# An antibody Fv against the DRBM domain of ribonuclease 3

The target was the double-stranded RNA-binding (DRBM) domain of ribonuclease 3 from *Caldanaerobacter subterraneus* subsp. *tengcongensis*.

Target sequence: DYKTRLQEVVQSMEVGKITYELVEEIGPDHNKTFVTQVKIGDVVLGIGQGKSKKESEQAAAMEALSKLGI

Starting Fv: VH: EVQLVESGGGLVQPGRSLRLSCTASGFNFYIFGMSWVRQAPGKGLEWVAEIKTELKDYHTEYAESVKGRFTISRDDSKSIVYLQMNSLRTEDTALYYCTRIGFSINSVPRDISFFMNVWGKGTTVTVSS VL: DIQMTQSPSSVSASVGDRVTITCRASQSIGSFLNWYQQKPGKAPKLLIYAASSLQSGVPSRFSGSGSGTDFTLTISSLQPEDFASYFCQQDYSPKSTFGGGTKVEME

Structure prediction before any mutation:
Amino acid sequence: DYKTRLQEVVQSMEVGKITYELVEEIGPDHNKTFVTQVKIGDVVLGIGQGKSKKESEQAAAMEALSKLGI
Amino acid sequence: EVQLVESGGGLVQPGRSLRLSCTASGFNFYIFGMSWVRQAPGKGLEWVAEIKTELKDYHTEYAESVKGRFTISRDDSKSIVYLQMNSLRTEDTALYYCTRIGFSINSVPRDISFFMNVWGKGTTVTVSS
Amino acid sequence: DIQMTQSPSSVSASVGDRVTITCRASQSIGSFLNWYQQKPGKAPKLLIYAASSLQSGVPSRFSGSGSGTDFTLTISSLQPEDFASYFCQQDYSPKSTFGGGTKVEME
């Protein structure tokens, strides 16, 4: 949901291409926390974590939306 | 086509109230902050109020000259921004513009810039005895 | 509130002239400064954001510079369509403010 909303915002203003990058995995193999950053163009706009890559991407997108002040 | 259309202006006596409306079309209204800017006859631009999105709990800000008298609000389901103007004064006489707040992401320095990138034609409010 | 002092209040110029308009903030606003153009009877139009970035579709004869408290809008070679009023606006504070405006008119 947040990833979709961020895509709508970025497309509406043509501010760059969205890229999600996994930057860290924390903890033991059976209980990892994933840390993902979201970039718009070359600018990191959000960083988030979760128990799956998808969750960490959603958290990163939520932070990016918050920083945009929408 | 992206459009903002203001309405609700008119001639009113001091102390009375008016409600302005701004109908948005051609874009996803709910993802943008919105503002009102006014311009008295022959004068410059004066920022009046802004309202953020649902993600920001519809946070509002007001110019000191209108705080306590004016209320900005929005209805995302109808794509409308409102400006409720109470206790009107002759100094409130102006052309009132509705604006959409756009943004850009700067790589050097790494900042987010905000600006008013869509404007309506305005609606005239005249406060006179 | 952050006060924006714009000068000159008006300038008389001819087509081809270089026109410089300044804007001073009452406190540092970084690069959070926008410029708008307004022709008579029309709504304002964004020209420059983030002090120096040109909005899409704006001719390259317009440029902006400055950071902190002192900002400049320059029109390198004035064209007939550039006779208009120009306003700076800070977006550093939650409460935005505009400068008083500069009217560029034909000599």

The target's helices presented Arg5, Glu8, Val9, Ser12, Met13, Leu65, Lys67 and Leu68. Its strands added Ile40, Val43 and Leu45, and its loops Val15, Gly69 and Ile70. The starting Fv met this largely nonpolar site with its three heavy-chain CDRs.

Every structure and every change in binding was a prediction, not a measurement. Each mutant was made from, and compared with, the best design so far, called the incumbent. Numbering is sequential along each chain.

## CDR-H2 and CDR-H3 against the helices

With heavy-chain L55W and N106D, the binder's predicted hold on the target loosened. Leu55 in CDR-H2 had rested against target Arg5 and Leu65, and tryptophan reached Tyr2 and Met62 as well. Position 106 in CDR-H3 only grazed target Val43 before and after. The contacts did not explain the loss.

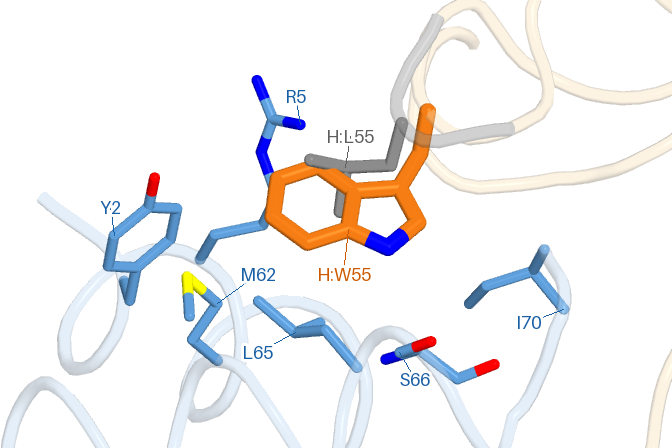
Heavy-chain L55W near target Tyr2, Arg5, Met62 and Leu65, with the old side chain gray, the new one orange and the target residues blue. In every panel, a dashed line is a polar contact in that particular model; the text follows the consensus of the predictions, so the two can differ.

When the binder carried heavy-chain R100W, F103S and N117I, its predicted affinity fell sharply. In CDR-H3, Phe103 had covered target Val9, Met13, Val15 and Leu68, while the other two positions had only brushed Met13. Serine may have suited that nonpolar patch poorly, but no reliable model of the complex emerged.

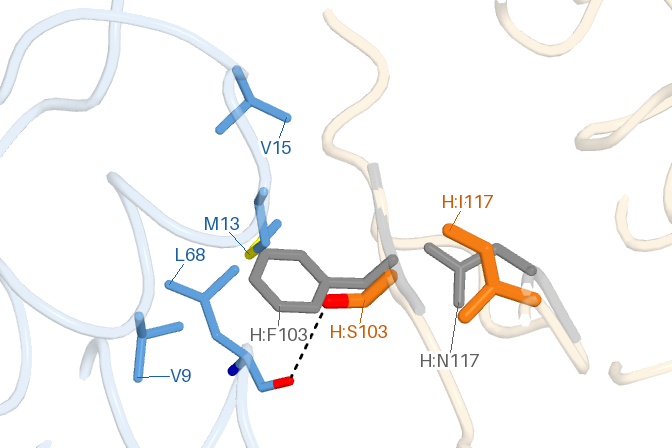
Heavy-chain F103S and N117I with target Val9, Met13, Val15 and Leu68.

Computed affinity following heavy-chain E54D turned out higher. Glu54 in CDR-H2 had scarcely met target Arg5, whereas aspartate formed a salt bridge with it, and heavy-chain Thr53 gained a hydrogen bond to the same arginine. With the charge unchanged, the shorter side chain presumably placed its carboxylate better. This mutant became the incumbent.

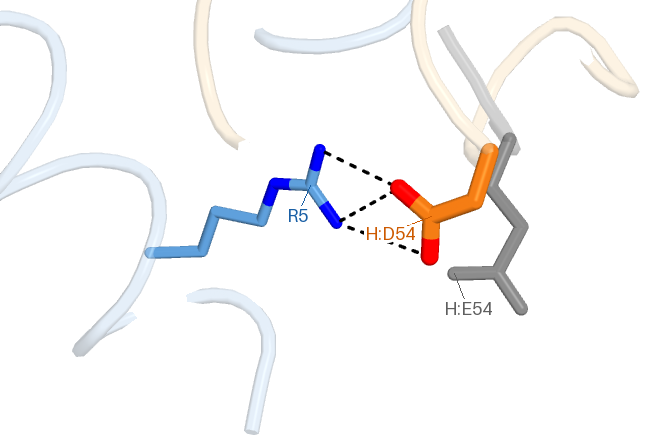
Heavy-chain E54D beside target Arg5.

The mutant with heavy-chain K56M and R110G and light-chain S96W was predicted to bind better. In CDR-H2, Met56 gave up the lysine's hydrogen bond to the backbone of target Ser66 but lay against Ile70 as well as Gly69. Heavy-chain Phe114 also gained contact with target Ile70. Gly110 in CDR-H3 only skimmed target Val43, and position 96 in CDR-L3 made no lasting contact. Better burial of target Ile70 was a plausible cause, though no substitution was isolated. All three were carried forward.

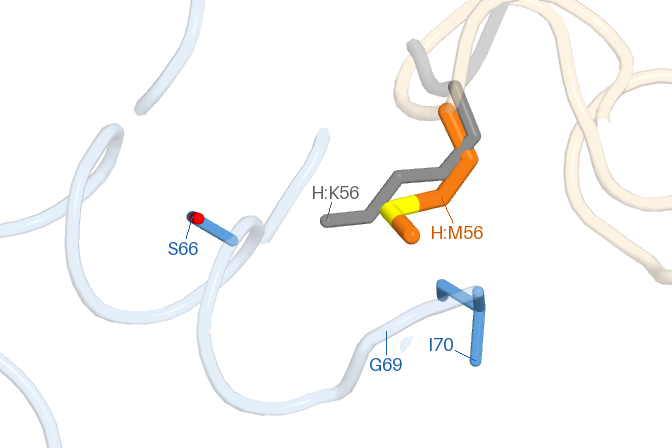
Heavy-chain K56M with target Ser66, Gly69 and Ile70.

The binder bearing heavy-chain T53W, F103L and I105L was modelled to engage the target far less tightly than the incumbent did. Thr53 had hydrogen-bonded to target Arg5 and the Ile70 backbone, Phe103 had covered the patch around target Met13, and Ile105 had nestled among target Val15, Ile40, Val43 and Leu68. The mutant could not be placed with confidence, so the cause stayed open.

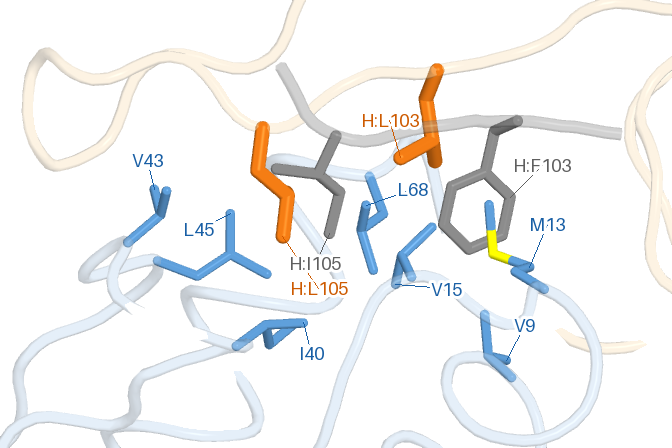
Heavy-chain I105L and F103L with target Met13, Val15, Ile40, Val43 and Leu68.

## CDR-H1 and its neighbouring loops

With heavy-chain G33N, the modelled hold on the target loosened greatly. Gly33 in CDR-H1 had made no stable contact. Asparagine hydrogen-bonded to the backbone of target Gly69, but heavy-chain Lys52 lost its own bond there. Target Ile70 also lost its backbone-to-backbone bond with heavy-chain Thr53 and its contact with Phe114. Glycine probably left the room this arrangement needed.

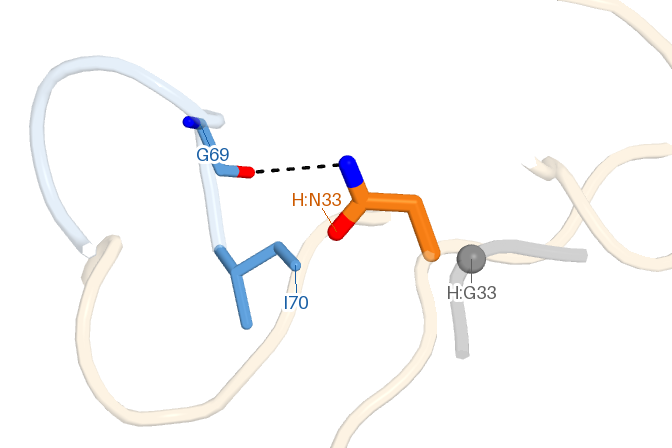
Heavy-chain G33N beside target Gly69 and Ile70.

When the binder carried heavy-chain Y30Q, D54W and L55E, its expected affinity dropped steeply. All three original residues had met target Arg5, and Tyr30 had also hydrogen-bonded to target Glu8. No dependable structure resulted. Removing the salt-bridging aspartate and placing a charge near target Leu65 were both plausible costs.

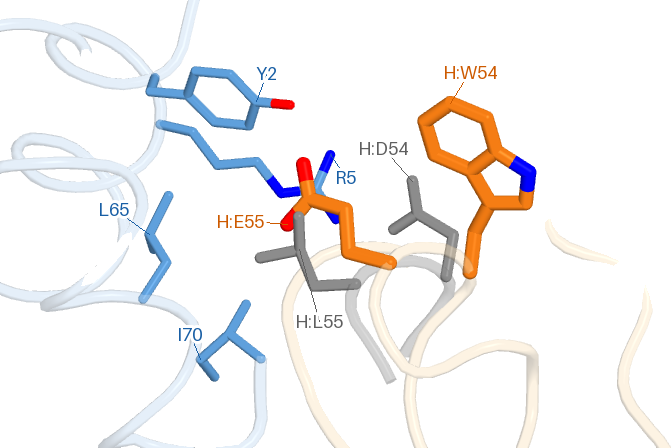
Heavy-chain L55E and D54W with target Tyr2, Arg5, Leu65 and Ile70.

Predicted affinity following heavy-chain F32Y, I105V and F114V turned out lower. Tyr32 kept the phenylalanine's contacts with target Ser12 and Met13 and added hydrogen bonds to Ser12. Val105, however, touched target Val43 and Leu45 while losing Val15, Ile40 and Leu68. Val114 let go of target Ile70, and heavy-chain Phe115 of target Met13. The new bonds apparently could not repay the lost nonpolar packing.

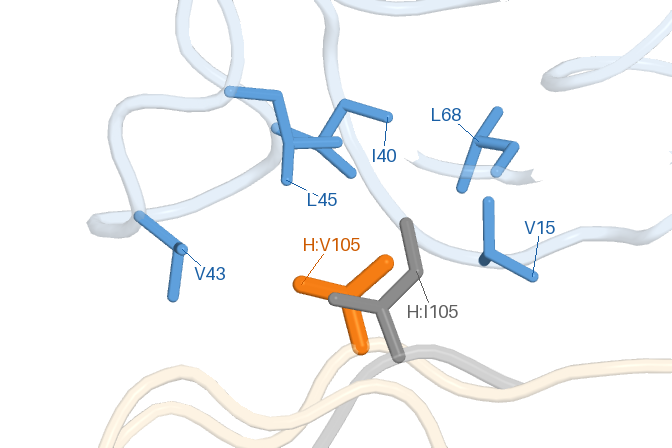
Heavy-chain I105V among target Val15, Ile40, Val43, Leu45 and Leu68.

The mutant with heavy-chain I31S, N106I and I112L was predicted to bind much worse. Ile31 had pressed against target Arg5, Glu8 and Val9, which serine hardly reached. Ile106 made no lasting contact, and Leu112 stayed on target Leu68. Heavy-chain Thr53, Ile105 and Phe114 lost contacts with target Arg5, Leu68 and Ile70, respectively. Uncovering the helix at binder position 31 may have contributed.

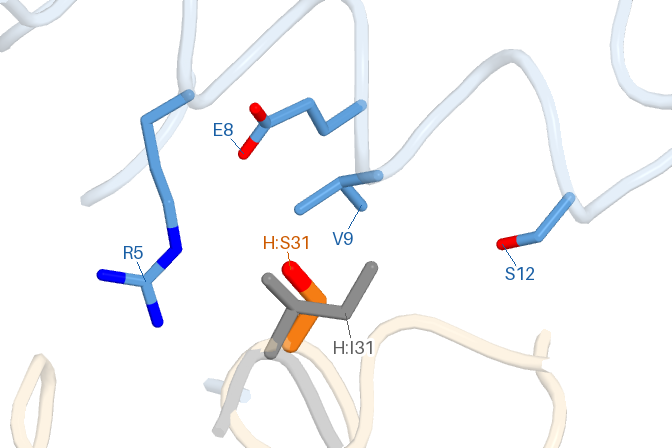
Heavy-chain I31S with target Arg5, Glu8, Val9 and Ser12.

## Around target Leu68

The binder bearing heavy-chain P109T and F114H was computed to engage the target more tightly than the incumbent did. In CDR-H3, position 109 had no stable contact either way, while His114 exchanged the phenylalanine's packing against target Ile70 for a hydrogen bond to the Leu68 backbone. A polar ring may have suited that backbone, although removing the proline could also have mattered. Both substitutions entered the incumbent.

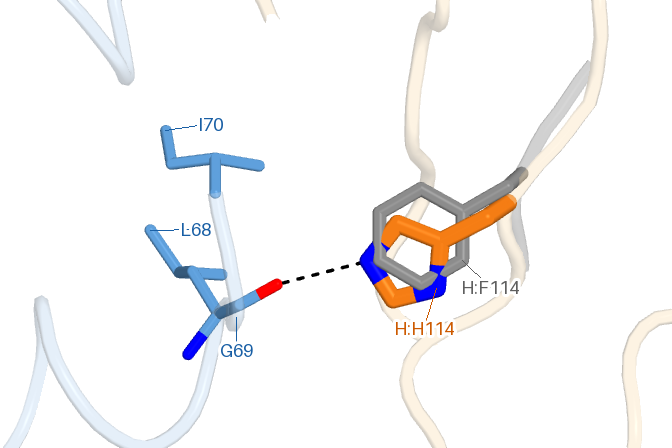
Heavy-chain F114H with target Leu68, Gly69 and Ile70.

With heavy-chain F32E and I112L, the predicted hold loosened greatly. Glu32 hydrogen-bonded to target Ser12 but lost the ring's packing against Ser12 and Met13. Leu112 still touched target Leu68, yet heavy-chain Ile105 lost that contact, as in the earlier mutant containing I112L. Either a charge near methionine or a disturbed CDR-H3 could have been responsible.

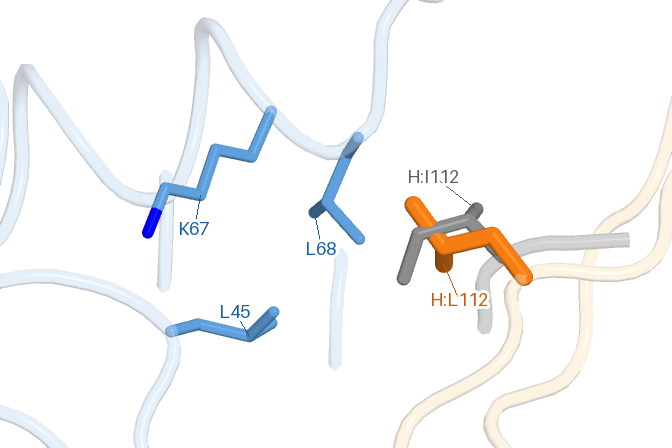
Heavy-chain I112L with target Leu45, Lys67 and Leu68.

When the binder carried heavy-chain M56Q and I105W, its computed affinity fell a long way. Gln56 only brushed target Gly69 and Ile70, where methionine had packed. Trp105 kept target Val15, Ile40 and Val43 but lost Leu68. Polarity at one position and bulk at the other may both have spoiled the fit.

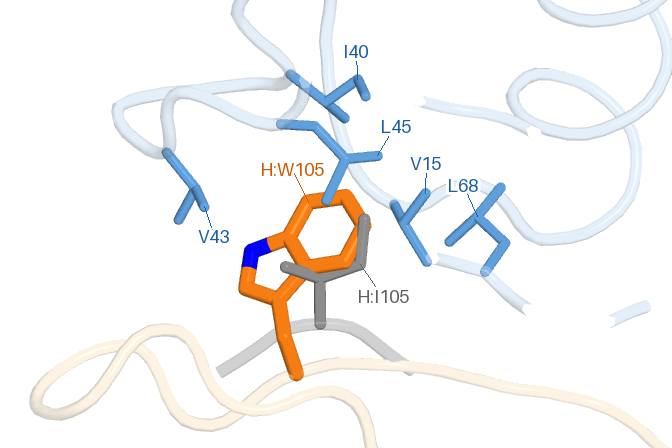
Heavy-chain I105W among target Val15, Ile40, Val43, Leu45 and Leu68.

## Around target Met13

Predicted affinity following heavy-chain F32Q turned out essentially unchanged, and the incumbent stayed. Glutamine lost the ring's packing against target Ser12 and Met13 and merely grazed Ser12. The ring thus seemed dispensable, which suggested that the mutant containing F32E had suffered from its charge or from I112L.

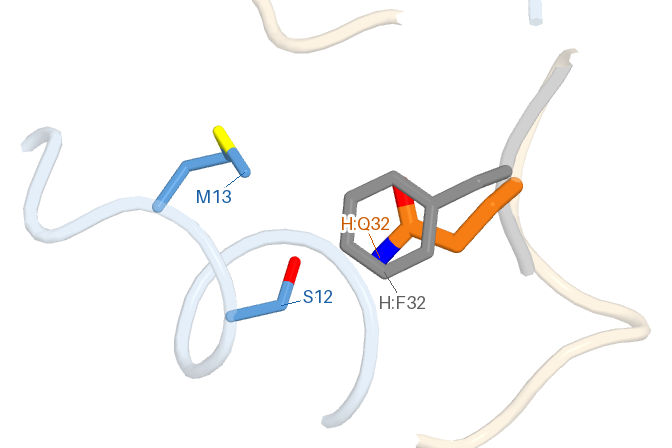
Heavy-chain F32Q beside target Ser12 and Met13.

The mutant with heavy-chain T53F and F103V was expected to bind about equally, and was not kept. Phe53 retained packing and the backbone-to-backbone bond with target Ile70 but lost threonine's other hydrogen bonds. Val103 kept only target Met13, giving up Val9, Val15, Leu68 and Ile70. Heavy-chain Lys52 gained contact with target Ile70, but the contacts did not explain why so much loss was tolerated.

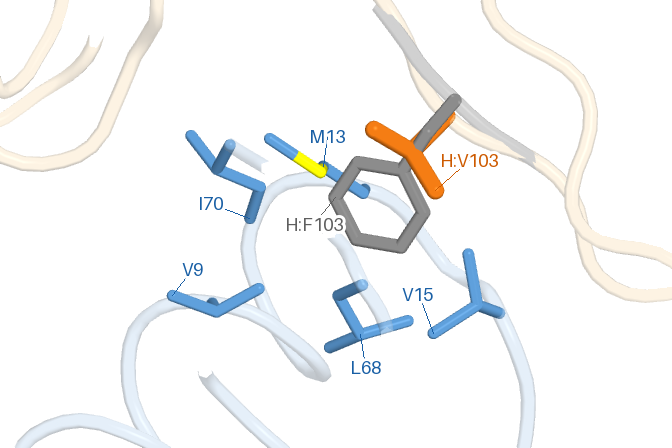
Heavy-chain F103V with target Val9, Met13, Val15, Leu68 and Ile70.

The binder bearing heavy-chain G102N was modelled to engage the target less tightly than the incumbent did. Asparagine in CDR-H3 settled against target Met13, which glycine had hardly touched. Meanwhile heavy-chain Phe115 lost target Met13 and heavy-chain Ile105 lost target Val15. The added side chain probably displaced better nonpolar partners.

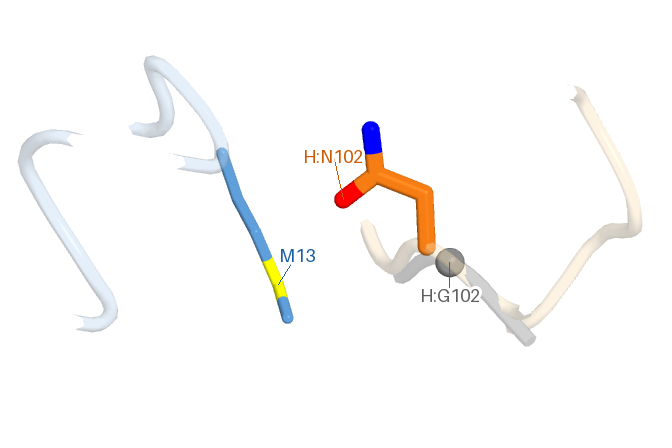
Heavy-chain G102N beside target Met13.

With heavy-chain F103N, the computed hold loosened greatly. Asparagine kept only target Ile70, abandoning Val9, Met13, Val15 and Leu68. Heavy-chain Phe32 lost target Met13, and heavy-chain Ile105 traded target Val43 and Leu68 for Leu45. Since valine had been tolerated here, at least alongside T53F, polarity seemed a likelier cause than small size.

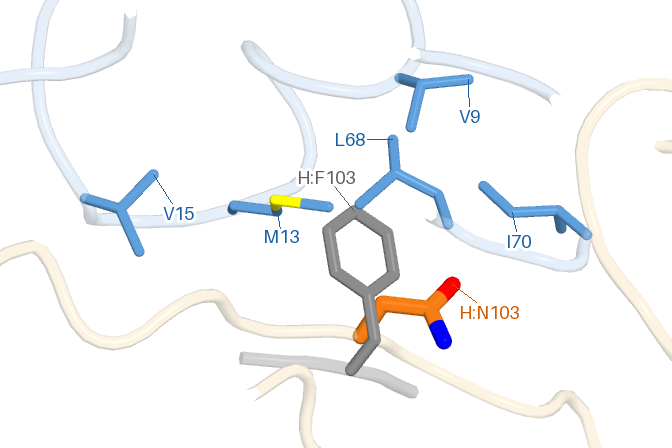
Heavy-chain F103N with target Val9, Met13, Val15, Leu68 and Ile70.

## The interface as a whole

The best design carried heavy-chain E54D, K56M, P109T, R110G and F114H with light-chain S96W. It was predicted to bind far better than the starting Fv, through a confidently modelled interface.

Final Fv: VH: EVQLVESGGGLVQPGRSLRLSCTASGFNFYIFGMSWVRQAPGKGLEWVAEIKTDLMDYHTEYAESVKGRFTISRDDSKSIVYLQMNSLRTEDTALYYCTRIGFSINSVTGDISHFMNVWGKGTTVTVSS VL: DIQMTQSPSSVSASVGDRVTITCRASQSIGSFLNWYQQKPGKAPKLLIYAASSLQSGVPSRFSGSGSGTDFTLTISSLQPEDFASYFCQQDYSPKWTFGGGTKVEME

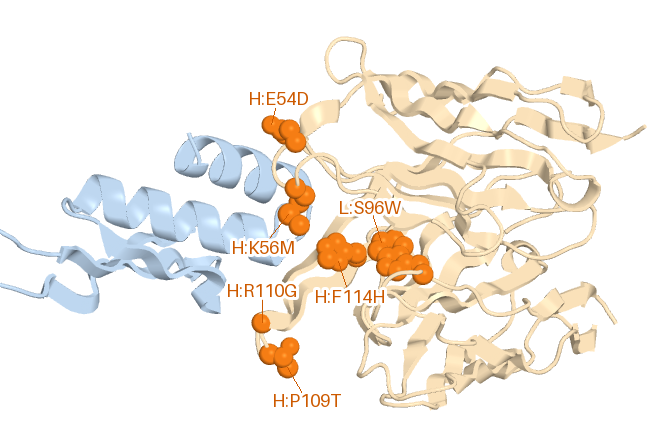
The final complex, with the target pale blue, the binder pale orange and the side chains that differ from the start as orange spheres.

The predictions favored a heavy-chain interface with a nonpolar centre. That meant a hydrophobic residue at position 103, with phenylalanine reaching furthest across target Val9, Met13, Val15 and Leu68, and isoleucines at binder positions 31, 105 and 112. Around target Arg5, they favored the short acid Asp54 alongside Tyr30, Thr53 and Leu55. Along target Leu68 to Ile70, they favored backbone hydrogen bonds from Lys52, Thr53 and His114 and packing from Met56, though the last two were never tested alone. Binder position 32 tolerated neutral glutamine.

The clearest things to avoid were asparagine at heavy-chain position 103 and in place of Gly33 or Gly102, where a new contact came at the expense of existing ones. Mutants that replaced heavy-chain Tyr30, Ile31, Leu55, Ile105 or Ile112 were also all predicted to bind more weakly, although each carried other substitutions too.